Researcher: The target is a YbaB/EbfC family nucleoid-associated protein from Candidatus Buchananbacteria.

Target sequence: MFSKLKQFNDLRHQAHDLQRLLGAERVTVERQGVTVVVDGNQQVISLSIPPELGPATLEQMLPGMFNDATAKVQQLIAQKMQRGEISLPQF

Starting minibinder: QSKEAFKAKIKRQLKSAINYVKEFLGEDESSEQSVKVRKMAEDAKEDVENGDSSAAEKFLKYLEENYDGDDEIAIILILLRQAFNVFKYLFKQQ

Predicted structure:
């Protein structure tokens, strides 16, 4: 068995490698000129809003757009894991 | 690999990760925070076994909110969050 210190160091390296791999991925959701881009770590990279959209329209649209982006990231990760392109460590 | 086998693997991996966090953070039974972590982890594991994500999501949010700034916990949470994200996708329930 590995010591707790060695096991944690292995997990740390794996976590950083995973963050790096996923940080290079981009997921884009676009509706009516509004664009949301997130990375594989679900960090919002950009939000672009056309000037003609008012607050009421944006309040209606944006929650769904962010939820869609999150779902697409989850799908991306699951697909990569199923294809063997990334893996999670064994705890 | 069949989709069923992959789903079973992800379920096992998520439960194992939750259990690791339980043991890592819940060691001190005299601490109220450790006791709460152990309880939430057991609830999360039971939920995951049933293909449900709500208790596991509450557990993750609790950890992210209450261990913010702990470098070691942040590492563990990165891995736990990703296991949860895949689980949630594979076991979509509303």
């Amino acid at each position: 068995m590995f010591s707790k210190l060695k096991q944690f160091n292995d997990l740390r390296h794996q976590a950083h490698d995973l963050q790096r791999l996923l940080g290079a991925e981009r997921v884009t959701v676009e509706r009516q000129g509004v664009t949301v881009v997130v990375d594989g770590n679900q960090q919002v990279i950009s939000l672009s809003i056309p000037p003609e959209l008012g607050p009421a329209t944006l309040e209606q649209m944006l929650p769904g757009m962010f939820n869609d982006a999150t779902a697409k990231v989850q799908q991306l990760i699951a697909q990569k894991m199923q294809r063997g392109e990334i893996s999670l460590p064994q705890f | 690999q069949s989709k069923e086998a992959f789903k079973a693997k992800i379920k096992r991996q998520l439960k194992s990760a939750i259990n690791y966090v339980k043991e890592f953070l819940g060691e001190d039974e005299s601490s109220e925070q450790s006791v709460k972590v152990r309880k939430m982890a057991e609830d999360a594991k039971e939920d995951v076994e049933n293909g449900d994500s709500s208790a596991a999501e509450k557990f993750l949010k609790y950890l992210e909110e209450n261990y913010d700034g702990d470098d070691e916990i942040a590492i563990i949470l990165i891995l736990l969050r990703q296991a949860f994200n895949v689980f949630k996708y594979l076991f979509k329930q509303q």

How does it sit?

Modeller: Every structure and outcome here comes from prediction, not measurement. Binder helix 4 does most of the touching: I75 lies against target F8, R12 and H16, L79 against target L11, A15, P89 and F91, and V86 against target I77, A78 and M81. Binder helix 1 reaches target L11, M81, Q82 and F91.

Researcher: After the binder substitutions S16V, E72L and A83R, does predicted binding go down?

Modeller: No, it stays about level, so the start remains the incumbent. R83 gains hydrogen bonds to the backbone of target L88 and P89, while V16 gives up serine's bond to the target F91 backbone. L72 meets target F8, as glutamate did. Gains and losses may cancel.

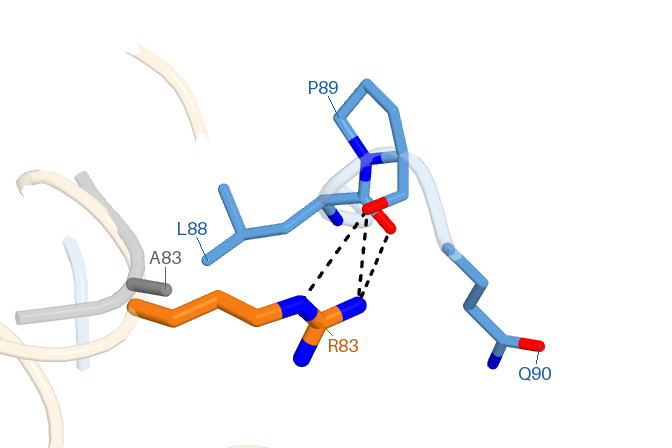
A83R beside target L88, P89 and Q90, with the old side chain gray, the new one orange and target residues blue. The close-ups each come from a single predicted structure, whose polar contacts are dashed; the text follows the consensus of the predictions, so the two can differ.

Researcher: Do Q1N, Y20E and I76L strengthen or weaken the modelled complex?

Modeller: They weaken it. Position 20 keeps target F91 but loses target L11, L76 still meets target F8, and N1 loses a faint touch on target Q82. Putting a charge among greasy residues may cost something, though Y20E isn't isolated.

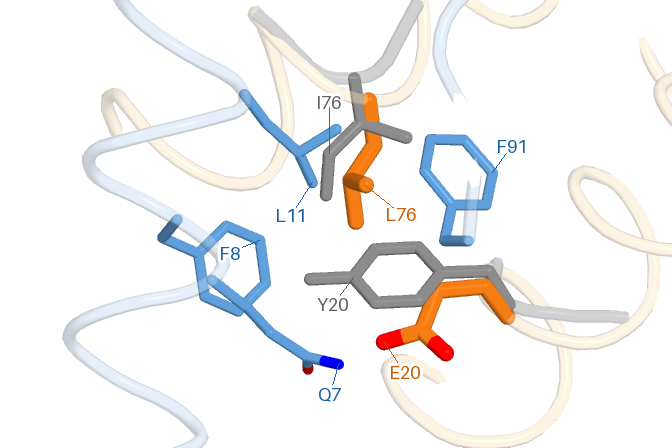
Y20E and I76L with target Q7, F8, L11 and F91.

Researcher: Would a Q82I variant be expected to lose grip?

Modeller: No, its predicted grip tightens, and it becomes the incumbent. The binder's glutamine on helix 4 rested on target L18 alone, whereas isoleucine reaches target L18, L22 and L88. A branched hydrocarbon probably suits this leucine cluster better than a polar amide.

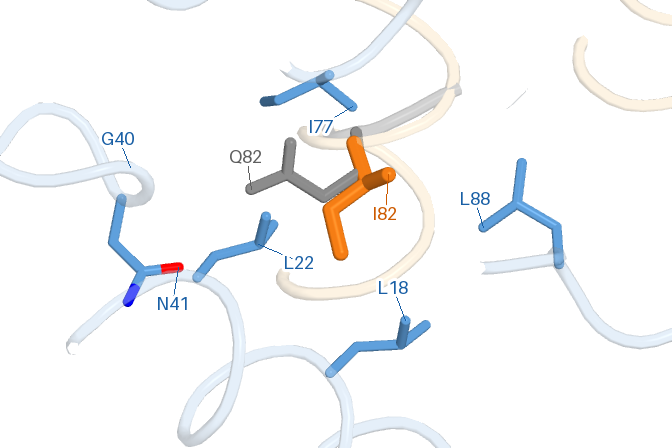
Q82I with surrounding target residues, including L18, L22 and L88.

Researcher: Weaker or stronger in prediction: the binder with E72M, I78S, I82V and N85T?

Modeller: Weaker. S78 only grazes target A15 and Q19, where isoleucine packed, and V82 falls short of target L22. M72 keeps target F8, and T85 adds a hydrogen bond to target Q42. The shortened hydrophobic side chains are plausible culprits.

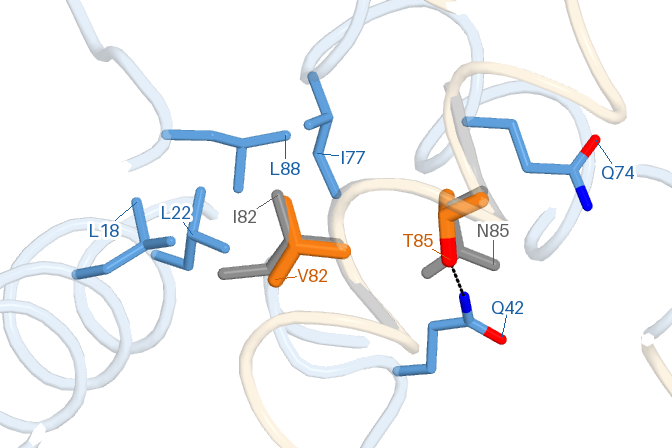
I82V and N85T with target L18, L22, Q42, Q74, I77 and L88.

Researcher: Is S16G a predicted improvement over the incumbent?

Modeller: No, it's on par, and isn't kept. Glycine on helix 1 loses serine's hydrogen bond to the target F91 backbone, so that bond appears dispensable.

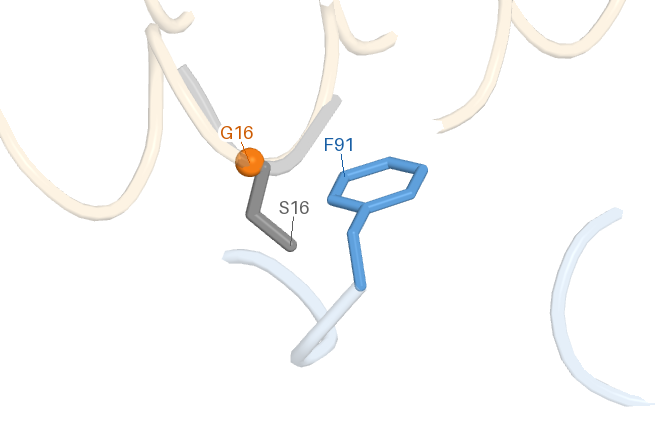
S16G beside target F91.

Researcher: In the model, does D71E tighten or loosen the complex?

Modeller: Neither, appreciably. Aspartate on helix 4 had no stable contact, and the longer glutamate merely brushes target F8.

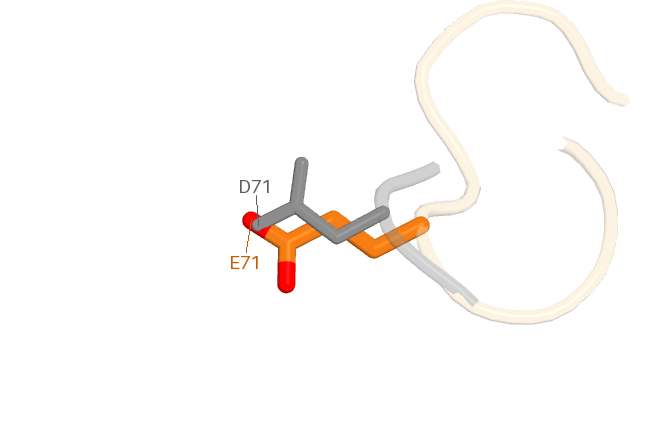
D71E, with no target residue near enough to draw.

Researcher: After S16V, A17W and I75S, does predicted binding drop?

Modeller: Yes, it drops. V16 rests on target F91, and W17 extends from F91 to target L11 and P89. But S75 holds only target R12, losing F8 and H16, and binder I82 loses target L88. Serine may be too small, or tryptophan may crowd the interface.

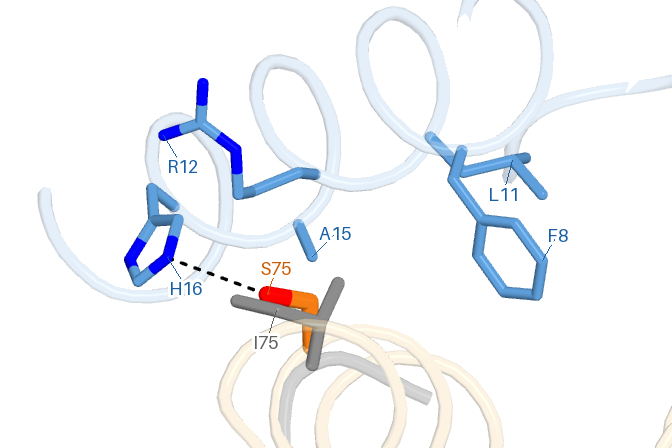
I75S with target F8, L11, R12, A15 and H16.

Researcher: Does K3R strengthen or weaken the computed complex?

Modeller: It does neither. Both positive side chains only skim target Q82 from helix 1.

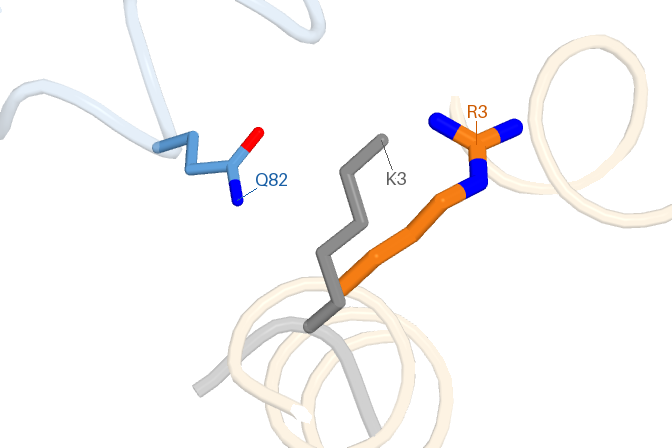
K3R beside target Q82.

Researcher: Would E72F loosen the predicted grip?

Modeller: No, it stays much the same. Phenylalanine lies against target F8 as glutamate did, and binder Y20 picks up target Q7. Pairing aromatic rings brings no evident benefit here.

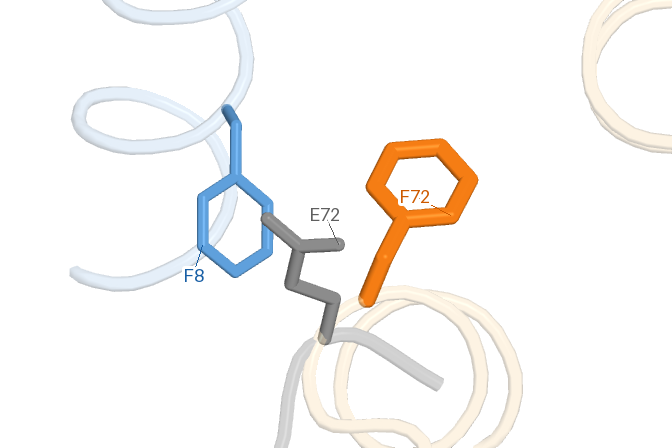
E72F beside target F8.

Researcher: Weaker or stronger in the model: F6L, K9L, A17L and R81K together?

Modeller: Stronger, and this design becomes the incumbent. L6 keeps target M81 and Q82, L17 keeps target F91, and positions 9 and 81 have no lasting contact before or after. Elsewhere, hydrogen bonds appear from binder Q1 to target Q82 and from binder N85 to target Q42. The binder may settle slightly differently, but no single substitution can take credit.

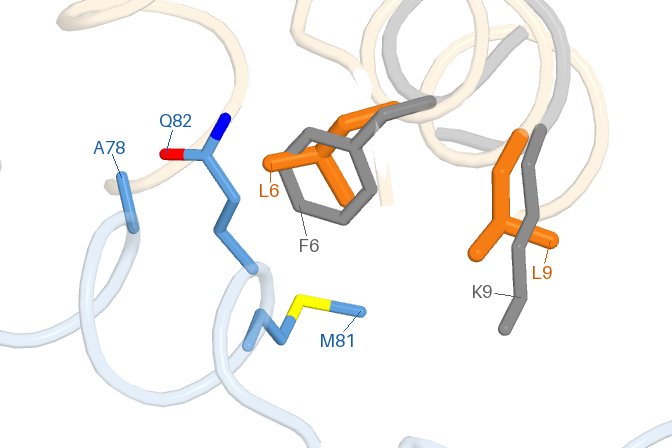
F6L and K9L with target A78, M81 and Q82.

Researcher: Do I75R, I82V, K88Q and Y89I improve on the incumbent's predicted binding?

Modeller: No, they're a large step backward. Isoleucine at 75 covered target F8, L11, R12 and H16; arginine keeps only R12, a like charge. V82 again misses target L22, I89 loses tyrosine's contact with target A78, and Q88 loses a faint touch on target Q74. Thinner packing along helix 4 is the likely cause.

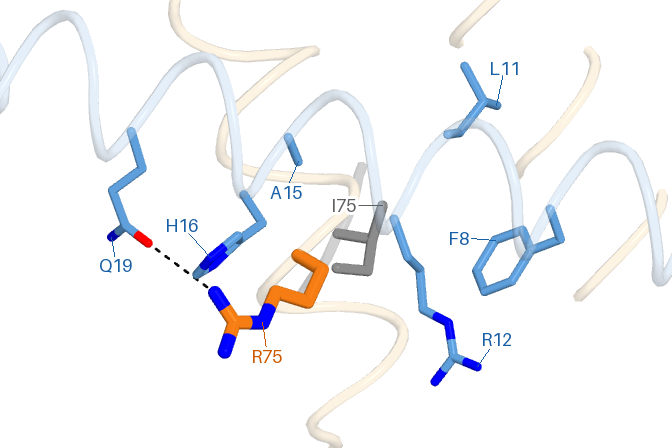
I75R with nearby target residues, including F8, L11, R12 and H16.

Researcher: Does N85G tighten or loosen the modelled complex?

Modeller: It loosens it. Asparagine hydrogen-bonded to target Q42 and lay against target Q74 and I77, while glycine hardly reaches Q74. Those losses probably matter, and glycine may also destabilize helix 4.

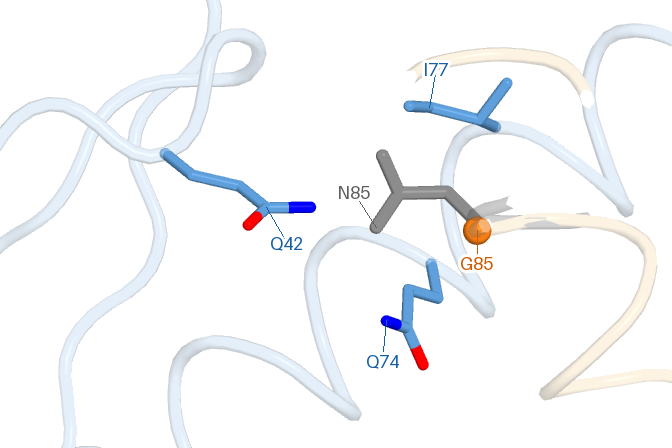
N85G with target Q42, Q74 and I77.

Researcher: After E23I, D71Y and I75M, does computed binding go down?

Modeller: Yes, it goes down. Position 23 stays out of contact and Y71 gains target R12, but M75 loses target F8 and L11, keeping R12 and H16. Methionine is hydrophobic too, so isoleucine's branched shape may matter, though the substitution isn't isolated.

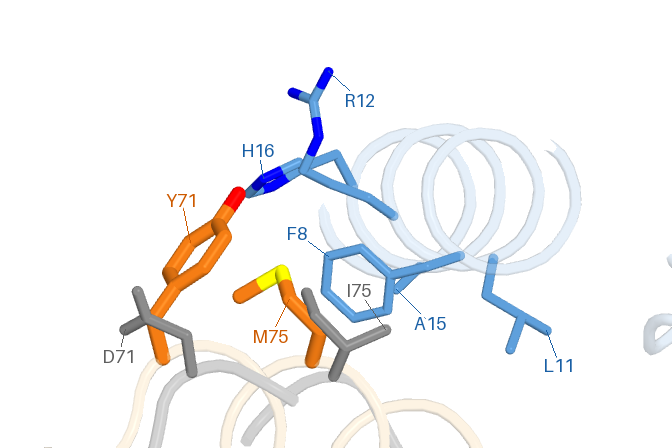
I75M and D71Y with target F8, L11, R12, A15 and H16.

Researcher: Do Q1R, S16Y, L79M and V86K strengthen or weaken the predicted complex?

Modeller: They weaken it greatly, and no reliable bound arrangement emerges, so the new contacts are unknown. Binder L79 had lain against target L11, A15 and P89, and binder V86 against target I77, A78 and M81. Lysine could be awkward on that nonpolar patch, but this is conjecture.

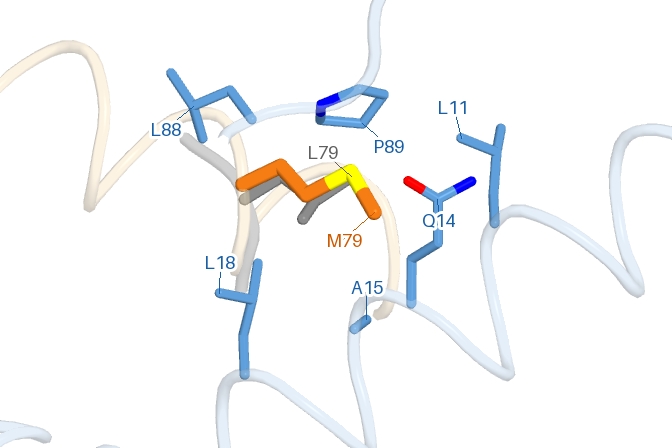
L79M with nearby target residues, including L11, A15, L18 and P89.

Researcher: With Q1N, S16I and E72V, would the binder be expected to lose grip?

Modeller: No, its predicted grip is about the same. N1 loses the hydrogen bonds to target Q82, I16 leans on target F91 where serine only grazed it, and V72 keeps target F8. The terminal bonds seem inessential, unless the added packing compensates.

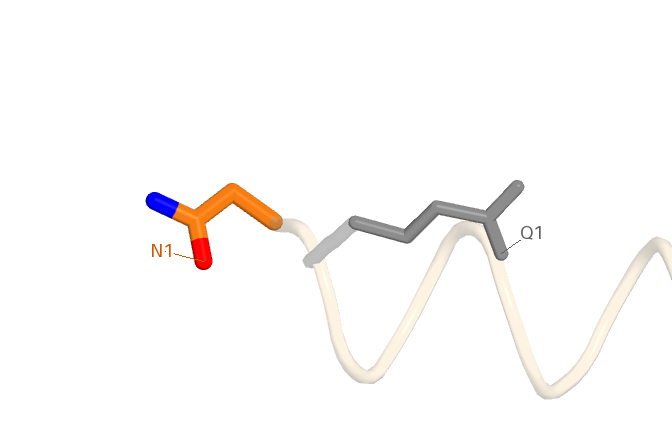
Q1N, with the old binder laid onto the new pose and no target residue near enough to draw.

Researcher: Weaker or stronger in prediction: the binder with Q1M, K3E and V86A?

Modeller: Stronger, making it the incumbent. M1 retains the backbone hydrogen bonds to target Q82, which E3 skims as lysine did. A86 keeps target A78 but gives up I77 and M81, while binder K88 now packs against target Q74 and binder L90 against target A78. The smaller alanine may let helix 4 sit closer, though the other substitutions could contribute.

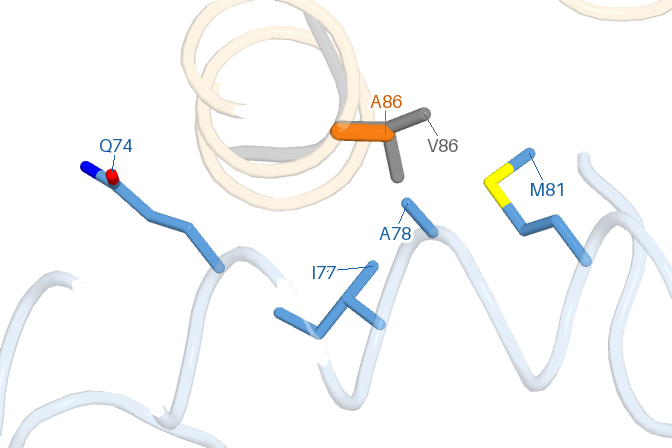
V86A with target Q74, I77, A78 and M81.

Researcher: Is L17G a predicted improvement over the incumbent?

Modeller: No, it's on par. Glycine scarcely meets target F91, where leucine packed, and binder L90 loses target A78. Packing from position 17 seems to contribute little.

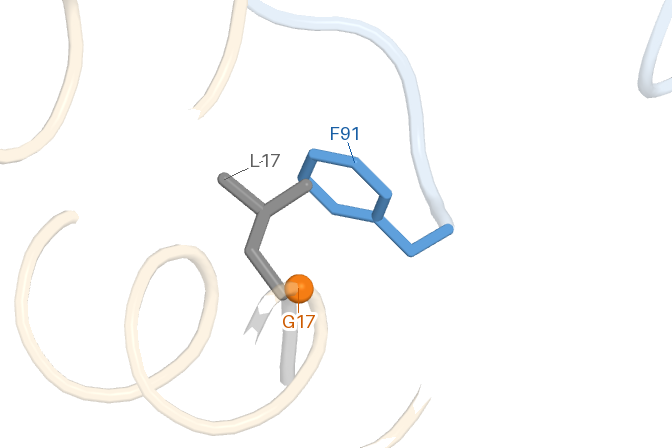
L17G beside target F91.

Researcher: Which design is best overall?

Modeller: The one carrying Q1M, K3E, F6L, K9L, A17L, R81K, Q82I and V86A. It is predicted to bind far better than the start, with a confidently modelled interface.

Final sequence: MSEEALKALIKRQLKSLINYVKEFLGEDESSEQSVKVRKMAEDAKEDVENGDSSAAEKFLKYLEENYDGDDEIAIILILLKIAFNAFKYLFKQQ

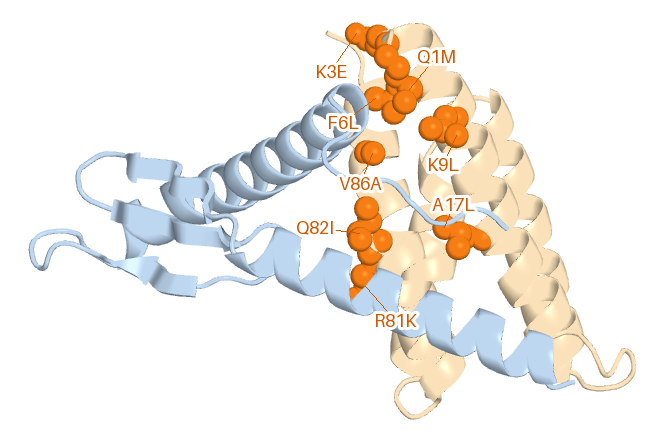
The whole final complex, with the target pale blue, the binder pale orange and side chains that differ from the start as orange spheres.

Researcher: What does this target want from a binder?

Modeller: The predictions favor a largely hydrophobic face on binder helix 4. The clearest evidence is for isoleucine at 82, against target L18, L22 and L88, and asparagine over glycine at 85, bonding to target Q42. They also favor keeping binder I75 against target F8 and L11, since every design replacing it fares worse, although always with other substitutions. Evidence is similarly indirect for binder I78 and L79 around target A15, and for a small binder residue at 86 and tyrosine at 89, both facing target A78.

Binder positions 3, 16, 17, 71 and 72 each tolerate some change, but extra contact with target F91 or an aromatic at 72 brings no clear predicted gain. The things to avoid are glycine at 85 and, more tentatively, shortening 78 or 82 and placing charges at 20, 75 or 86.